# Reshaping a minibinder against thioredoxin

The starting design is an 80-residue minibinder that lays a four-stranded sheet across the active-site region of thioredoxin, a small redox protein.

Target: MSATPQVSDASFKEDVLDSELPVLVDFWAPWCGPCRMVAPVVDEISQQYEGKVKVVKLNTDENPNTASQYGIRSIPTLMIFKGGQRVDMVVGAVPKTTLASTLEKYL

Starting design: MEEKLKRIIDLINELYERFGEEKPYEVYRGKDANGEEVAQILIEAKNPEEYEKELKKRFDVEVNSFEFDDGSFVTVFIRR

This is the structural model for those sequences.
Amino acid sequence: MSATPQVSDASFKEDVLDSELPVLVDFWAPWCGPCRMVAPVVDEISQQYEGKVKVVKLNTDENPNTASQYGIRSIPTLMIFKGGQRVDMVVGAVPKTTLASTLEKYL
Amino acid sequence: MEEKLKRIIDLINELYERFGEEKPYEVYRGKDANGEEVAQILIEAKNPEEYEKELKKRFDVEVNSFEFDDGSFVTVFIRR
Repeated sequence: MSATPQVSDASFKEDVLDSELPVLVDFWAPWCGPCRMVAPVVDEISQQYEGKVKVVKLNTDENPNTASQYGIRSIPTLMIFKGGQRVDMVVGAVPKTTLASTLEKYL
Repeated sequence: MEEKLKRIIDLINELYERFGEEKPYEVYRGKDANGEEVAQILIEAKNPEEYEKELKKRFDVEVNSFEFDDGSFVTVFIRR
């Protein structure tokens, strides 16, 4: 059961680029098996870093412009934005400890 | 796409026989960021580096490996 909010091509600037917190963006699609494997990890991270990191999801089937703009070549891709700029990314499904240690670099 | 996917699956089957993989790979079909057809293959592999090596040697494909729930996995993204 996912509580992580979704963003769109239309809302990406406001929800991600203009955010005062670092933002973790989960680029995914419904057909993607490994994306479903990482979804609970993303949900746990969202809860653990509430108030410190904003966690959102972007469906690449429904939002191709943003996916193309950031050069998404495979999914899942987990991108970290800070100050309106992409500062890091993790490609593929990863365990929670890897994702958390990556995020800690930008807090 | 179909011919490229078939050749890649032939190689994966060869590697399965060589390494004695115990779980079937899964094949997914979808779209890339430009709306073009892609296939994604998920492999639970005993030797993920060998899959990366052999696949990248013969095909221009995006290959990633990762650890999850005590298993080692490889994903292959296949485009036209």

All structures and outcomes here are computed, and none has been checked at the bench.

Binder Tyr28, Val38, Gln40, Leu42 and Thr75 cover target Trp31, Gly33 and Pro34. On one side, binder Glu62, Phe77 and Arg79 meet the target's Arg73–Ile75 loop. On the other, binder Phe66, Phe68 and Phe73 rest on a hydrophobic patch formed by target Met37, Val41 and Ala93. Each variant builds on the running best, which changes only where stated.

## 1. p.Phe77Val

Binder Phe77, on strand 4, lies against target Trp31, Ser74 and Ile75. Grafting valine here greatly loosens the predicted grip. No reliable pose emerges, so lost packing is only a possible cause.

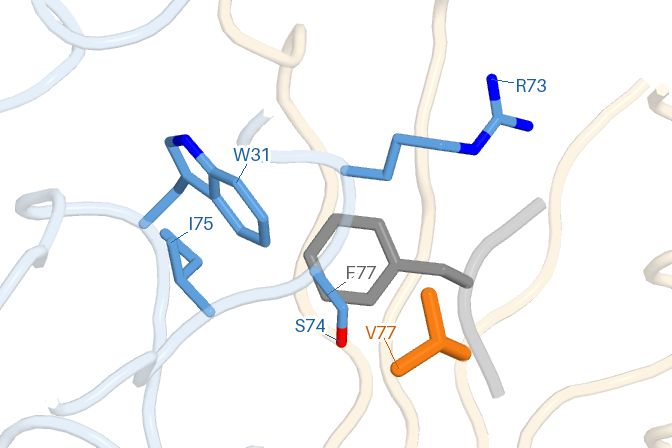
Binder p.Phe77Val beside target Trp31 and Arg73–Ile75, with the old side chain gray, the new one orange and target residues blue. Only one of the repeated predictions is pictured each time, with dashes for its possible hydrogen bonds; the text goes by what most predictions agree on, which may be fewer bonds.

## 2. p.Gly30Tyr

Binder Gly30, on strand 1, grazes target Trp31. Predicted binding deteriorates with tyrosine. The binder cannot be placed with confidence, perhaps because the ring lacks room.

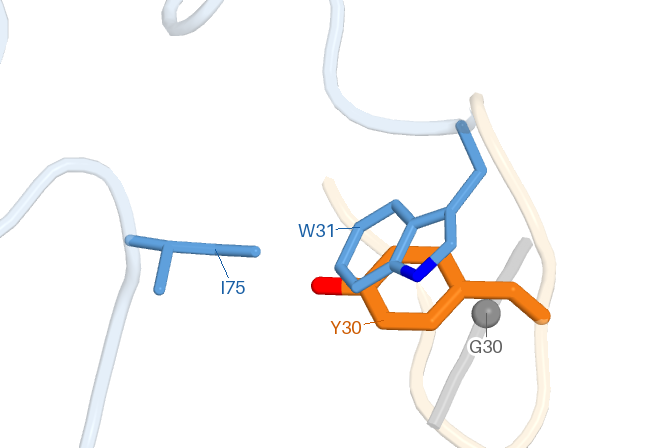
Binder p.Gly30Tyr laid onto the earlier pose, near target Trp31 and Ile75.

## 3. p.Glu62Asp

Binder Glu62, on strand 3, forms a salt bridge with target Arg73. Shortening it appears inconsequential for modelled binding. Aspartate keeps the bridge, which probably explains the tolerance.

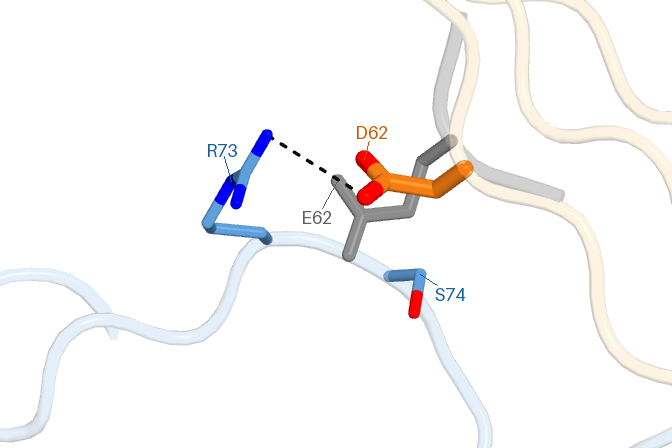
Binder p.Glu62Asp beside target Arg73 and Ser74.

## 4. p.Tyr28Asn and p.Phe77Asp

Binder Tyr28, on strand 1, covers target Gly33, while binder Phe77 meets target Trp31, Ser74 and Ile75. The pair is expected to leave affinity roughly intact. Binder Asn28 contacts target Trp31, and binder Asp77 only brushes target Ser74. New interactions may offset the missing rings: binder Glu26 pairs with target Arg36, and binder Gln40 hydrogen-bonds to the target's Gly33 backbone.

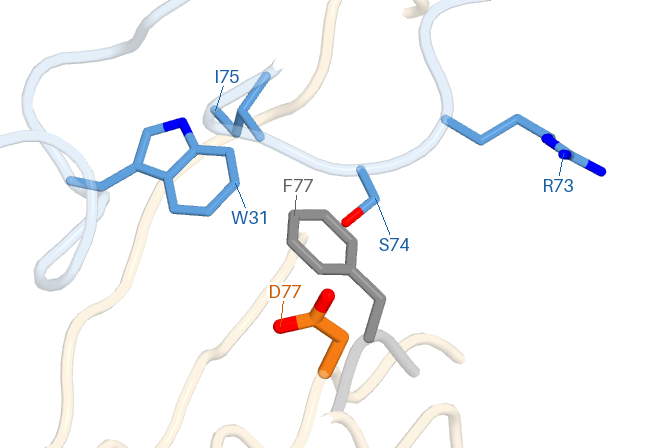
Binder p.Phe77Asp beside target Trp31 and Arg73–Ile75.

## 5. p.Phe68Met and p.Phe77Tyr

Binder Phe68, on strand 3, contacts target Met37 and Val41, and binder Phe77 spans target Trp31, Ser74 and Ile75. Predicted engagement improves, and both substitutions are carried forward. Binder Met68 only skims its partners, binder Tyr77 retains target Trp31 and Ser74, and binder Leu42 gains target Met37. Tyrosine may suit the partly polar loop, but neither substitution can be credited alone.

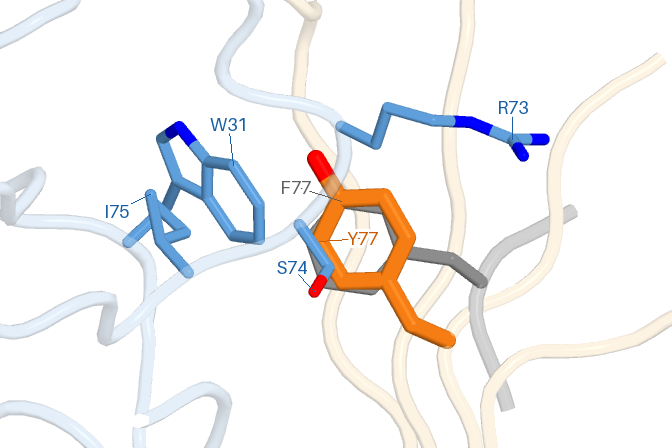
Binder p.Phe77Tyr beside target Trp31 and Arg73–Ile75.

## 6. p.Glu62Asp and p.Phe73Leu

Binder Glu62 now rests against target Ser74, and binder Phe73, on strand 4, against target Met37. Grafting both substitutions onto the running best sharply loosens its predicted grip. There is no dependable pose. Since Asp62 was tolerated in the starting binder, suspicion falls on the lost ring, although the background differs.

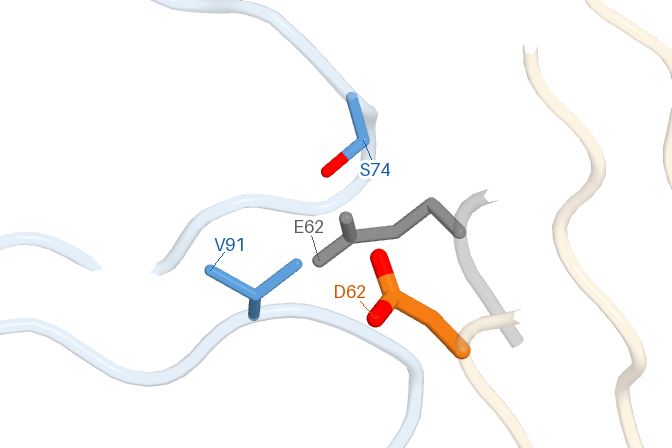
Binder p.Glu62Asp near target Ser74 and Val91.

## 7. p.Glu62Asp and p.Tyr77Asp

Both binder residues touch target Ser74, and the tyrosine also reaches target Trp31. Computed binding deteriorates. Binder Asp62 forms a salt bridge with target Arg73, and binder Asp77 hydrogen-bonds to target Ser74. These polar gains may not repay losing the ring and binder Leu42's contact with target Met37.

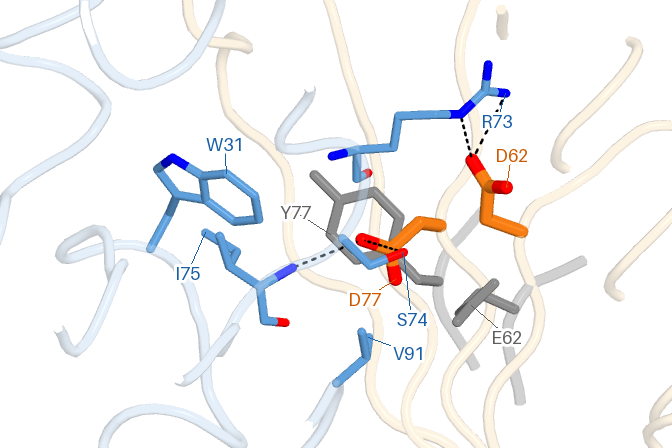
Binder p.Tyr77Asp and p.Glu62Asp near target Trp31, Arg73–Ile75 and Val91.

## 8. p.Asn64Arg and p.Ser65Pro

On strand 3, binder Asn64 skims target Val91 and Gly92, while binder Ser65 has no lasting target contact. The pair appears beneficial to predicted binding and joins the running best. Binder Arg64 lies against target Val91. Binder Tyr77 gains a hydrogen bond to the target's Ile75 backbone and leaves target Trp31, which binder Tyr28 picks up. Arginine's long stem may add packing and proline may adjust the strand, but their contributions cannot be separated.

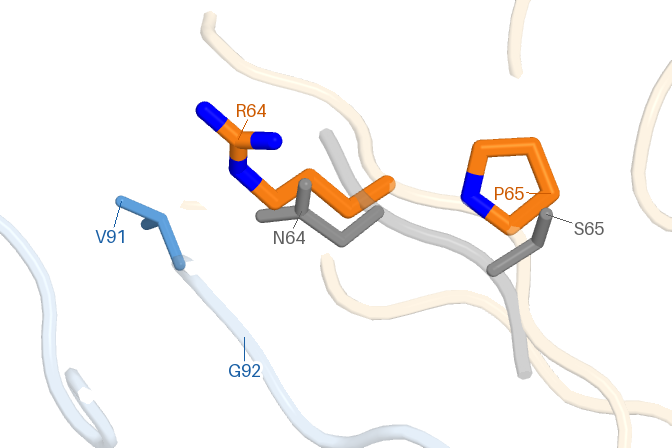
Binder p.Asn64Arg and p.Ser65Pro beside target Val91 and Gly92.

## 9. p.Tyr28Asn and p.Gly30Gln

Binder Tyr28 now covers target Trp31, Gly33 and Pro34, and binder Gly30 grazes that tryptophan. These substitutions are expected to lower affinity substantially. Both new side chains contact target Trp31, the asparagine bonds to its backbone, and salt bridges form elsewhere, but binder Val38 loses its hold on it. The added polar contacts seem a poor exchange for nonpolar packing here.

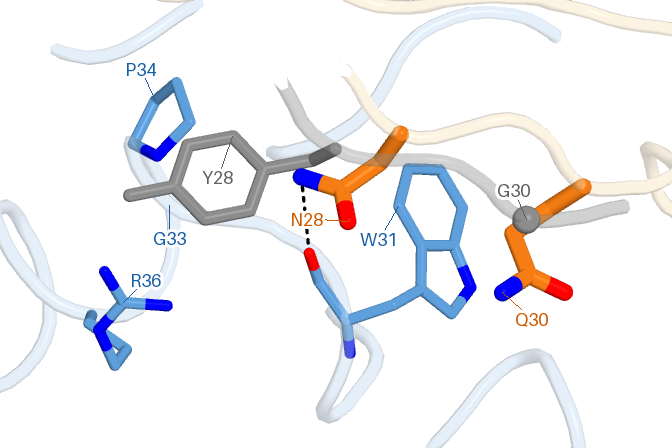
Binder p.Tyr28Asn and p.Gly30Gln beside target Trp31, Gly33, Pro34 and Arg36.

## 10. p.Tyr28Val and p.Tyr77Leu

Binder Tyr28 caps target Trp31, Gly33 and Pro34, while binder Tyr77 holds target Ser74 and the Ile75 backbone. Predicted engagement falls steeply. The valine retains only target Trp31 and the leucine only target Ser74. Binder Gln40 and Arg79 also lose hydrogen bonds to target Ile75 and Ser74, suggesting that the loop is less well anchored.

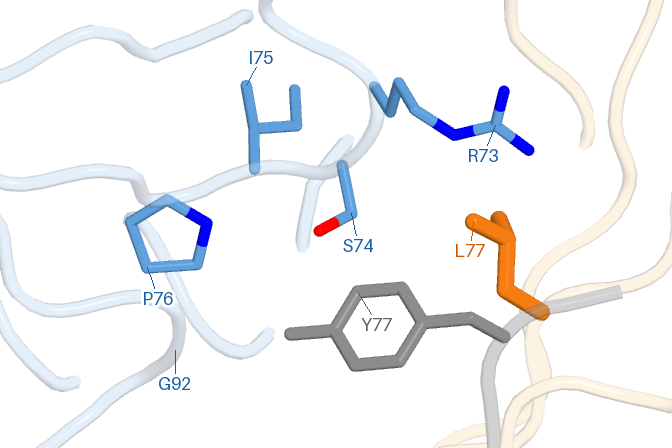
Binder p.Tyr77Leu beside target Arg73–Pro76 and Gly92.

## 11. p.Tyr28Trp and p.Ala33Lys

Binder Tyr28 sits over target Trp31, Gly33 and Pro34, and binder Ala33, in a loop, meets target Ala67 and Ser68. Grafting in both larger residues greatly weakens the modelled grip. The pose is unresolved, and crowding at either site is plausible.

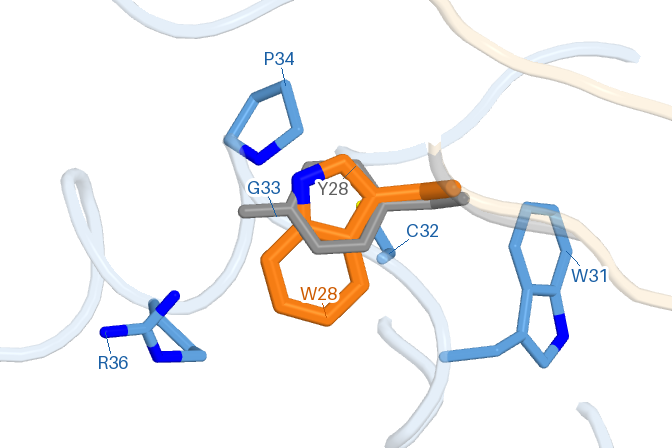
Binder p.Tyr28Trp near target Trp31–Pro34 and Arg36.

## 12. p.Phe66Leu and p.Tyr77Phe

Binder Phe66, on strand 3, contacts target Met37 and Ala93, and binder Tyr77 engages target Ser74 and Ile75. Predicted binding deteriorates markedly. No trustworthy pose remains. Phenylalanine lacks the hydroxyl for the backbone hydrogen bond and leucine offers less surface, so either could contribute.

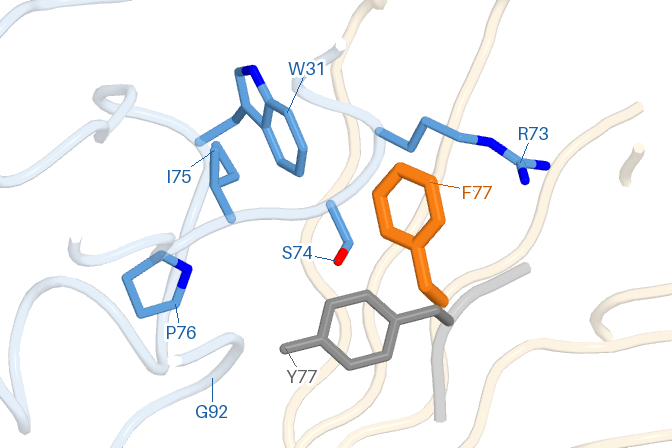
Binder p.Tyr77Phe near target Trp31, Arg73–Pro76 and Gly92.

## 13. p.Tyr28Trp and p.Arg29Leu

Binder Tyr28 covers target Trp31, Gly33 and Pro34, while its strand neighbour Arg29 hardly reaches the tryptophan. The pair appears strongly detrimental to computed binding. Binder Trp28 trades target Pro34 for Arg36, and binder Leu29 stays peripheral. The larger ring may fit less well, though this modest shift does not explain so large a drop.

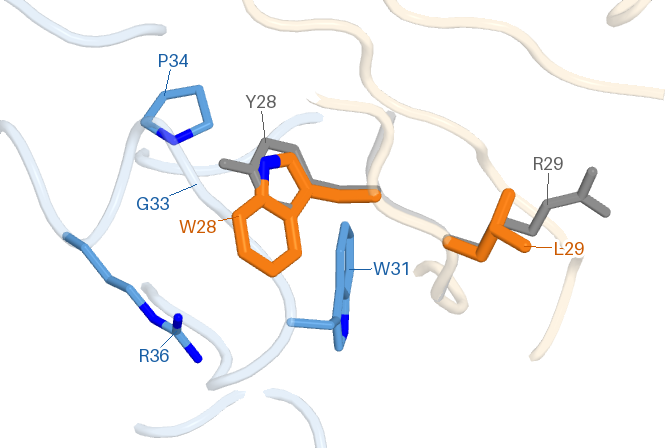
Binder p.Tyr28Trp and p.Arg29Leu beside target Trp31, Gly33, Pro34 and Arg36.

## 14. p.Gln40Leu and p.Arg79Glu

Binder Gln40, on strand 2, touches target Trp31 and bonds to the target's Ile75 backbone. Near the binder's C-terminus, Arg79 bonds to target Ser74 and the Arg73 backbone, despite the neighbouring positive charge. The substitutions are expected to lower affinity severely. No convincing pose forms, and lost hydrogen bonds probably outweigh any benefit of reversing the charge.

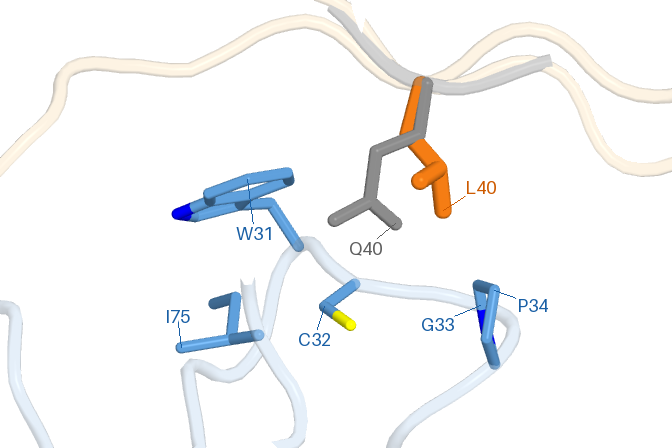
Binder p.Gln40Leu laid onto the earlier pose, near target Trp31–Pro34 and Ile75.

## 15. p.Phe73Tyr

Binder Phe73 leans on target Met37. With tyrosine, predicted engagement is comparable to the running best. The contact persists, suggesting that the ring does the work and the hydroxyl adds little.

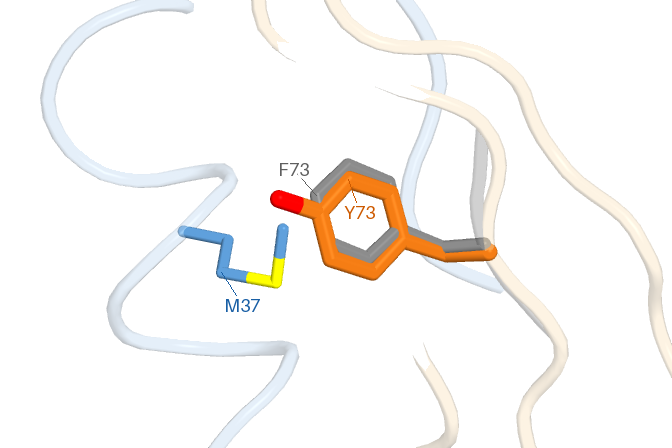
Binder p.Phe73Tyr beside target Met37.

## 16. p.Ile78Val

Binder Ile78, on strand 4, makes no persistent target contact. Grafting valine here improves the predicted grip, and the substitution is kept. Valine also stays off the target, so contacts do not explain the gain.

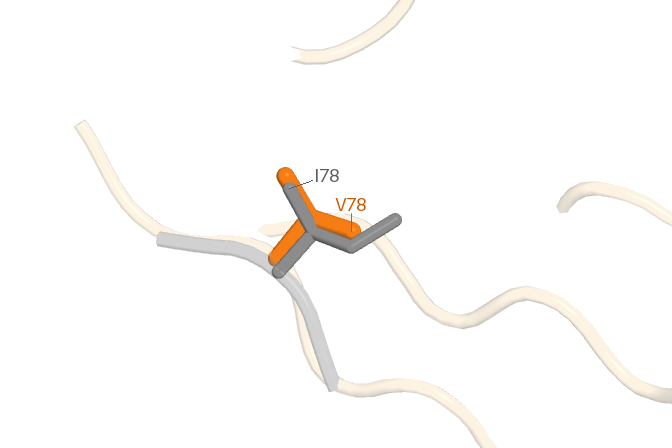
Binder p.Ile78Val, with no target residue close enough to draw.

## 17. p.Arg29Asp and p.Arg64His

Binder Arg29 brushes target Trp31, and binder Arg64 lies on target Val91. Modelled binding deteriorates sharply. Both replacements keep those contacts, and small shifts elsewhere offer no clear explanation. Making the binder more negative may matter.

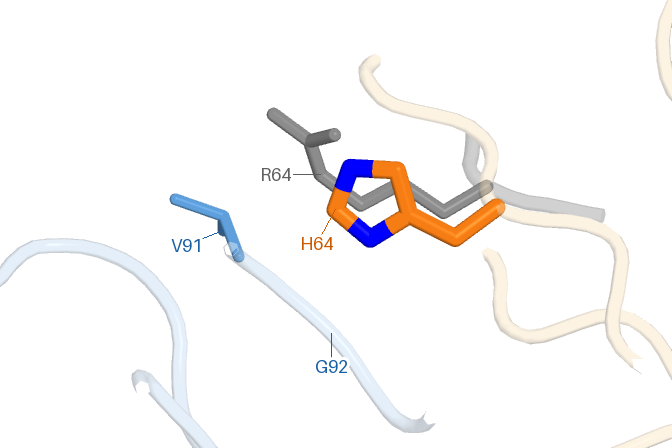
Binder p.Arg64His beside target Val91 and Gly92.

## 18. p.Phe66Tyr and p.Tyr77Ile

Binder Phe66 rests on target Met37 and Ala93, while binder Tyr77 holds target Ser74 and Ile75. The pair appears highly detrimental to predicted binding. The placement becomes uncertain. A hydroxyl may be unwelcome in the hydrophobic patch, and isoleucine cannot supply tyrosine's hydrogen bond.

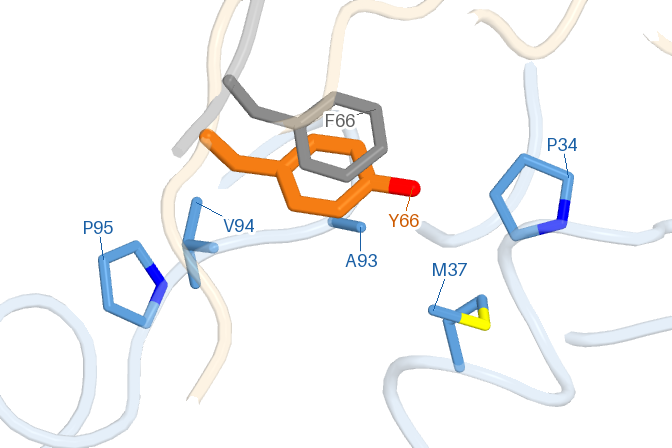
Binder p.Phe66Tyr near target Pro34, Met37 and Ala93–Pro95.

## The final design

The overall best is variant 16, carrying p.Asn64Arg, p.Ser65Pro, p.Phe68Met, p.Phe77Tyr and p.Ile78Val. It is predicted to bind far better than the start, with a confidently modelled interface.

Final design: MEEKLKRIIDLINELYERFGEEKPYEVYRGKDANGEEVAQILIEAKNPEEYEKELKKRFDVEVRPFEMDDGSFVTVYVRR

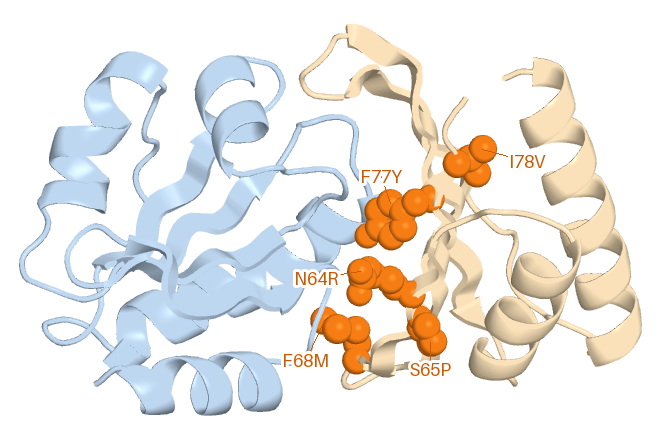
The final complex, with the target pale blue, the binder pale orange and side chains that differ from the start as orange spheres.

## What thioredoxin wants from a binder

The predictions favor close packing over target Trp31, Gly33 and Pro34, supplied by binder Tyr28, Val38, Leu42 and Thr75, with glycine kept at binder position 30. Along the target's Arg73–Ile75 loop they favor side chains that hydrogen-bond to backbone, namely binder Gln40, Tyr77 and Arg79. Target Met37 and Ala93 suit aromatic rings, with phenylalanine at binder position 66 and phenylalanine or tyrosine at 73. Binder Arg64, introduced together with Pro65, extends the interface to target Val91.

The predictions disfavor variants that enlarge binder positions 28, 30 or 33, put an aliphatic residue at 77, or strip the hydrogen bonds to the target loop, although most of this evidence comes from paired substitutions. Exchanging rings for polar contacts at best breaks even, and extra salt bridges do not by themselves signal better predicted binding.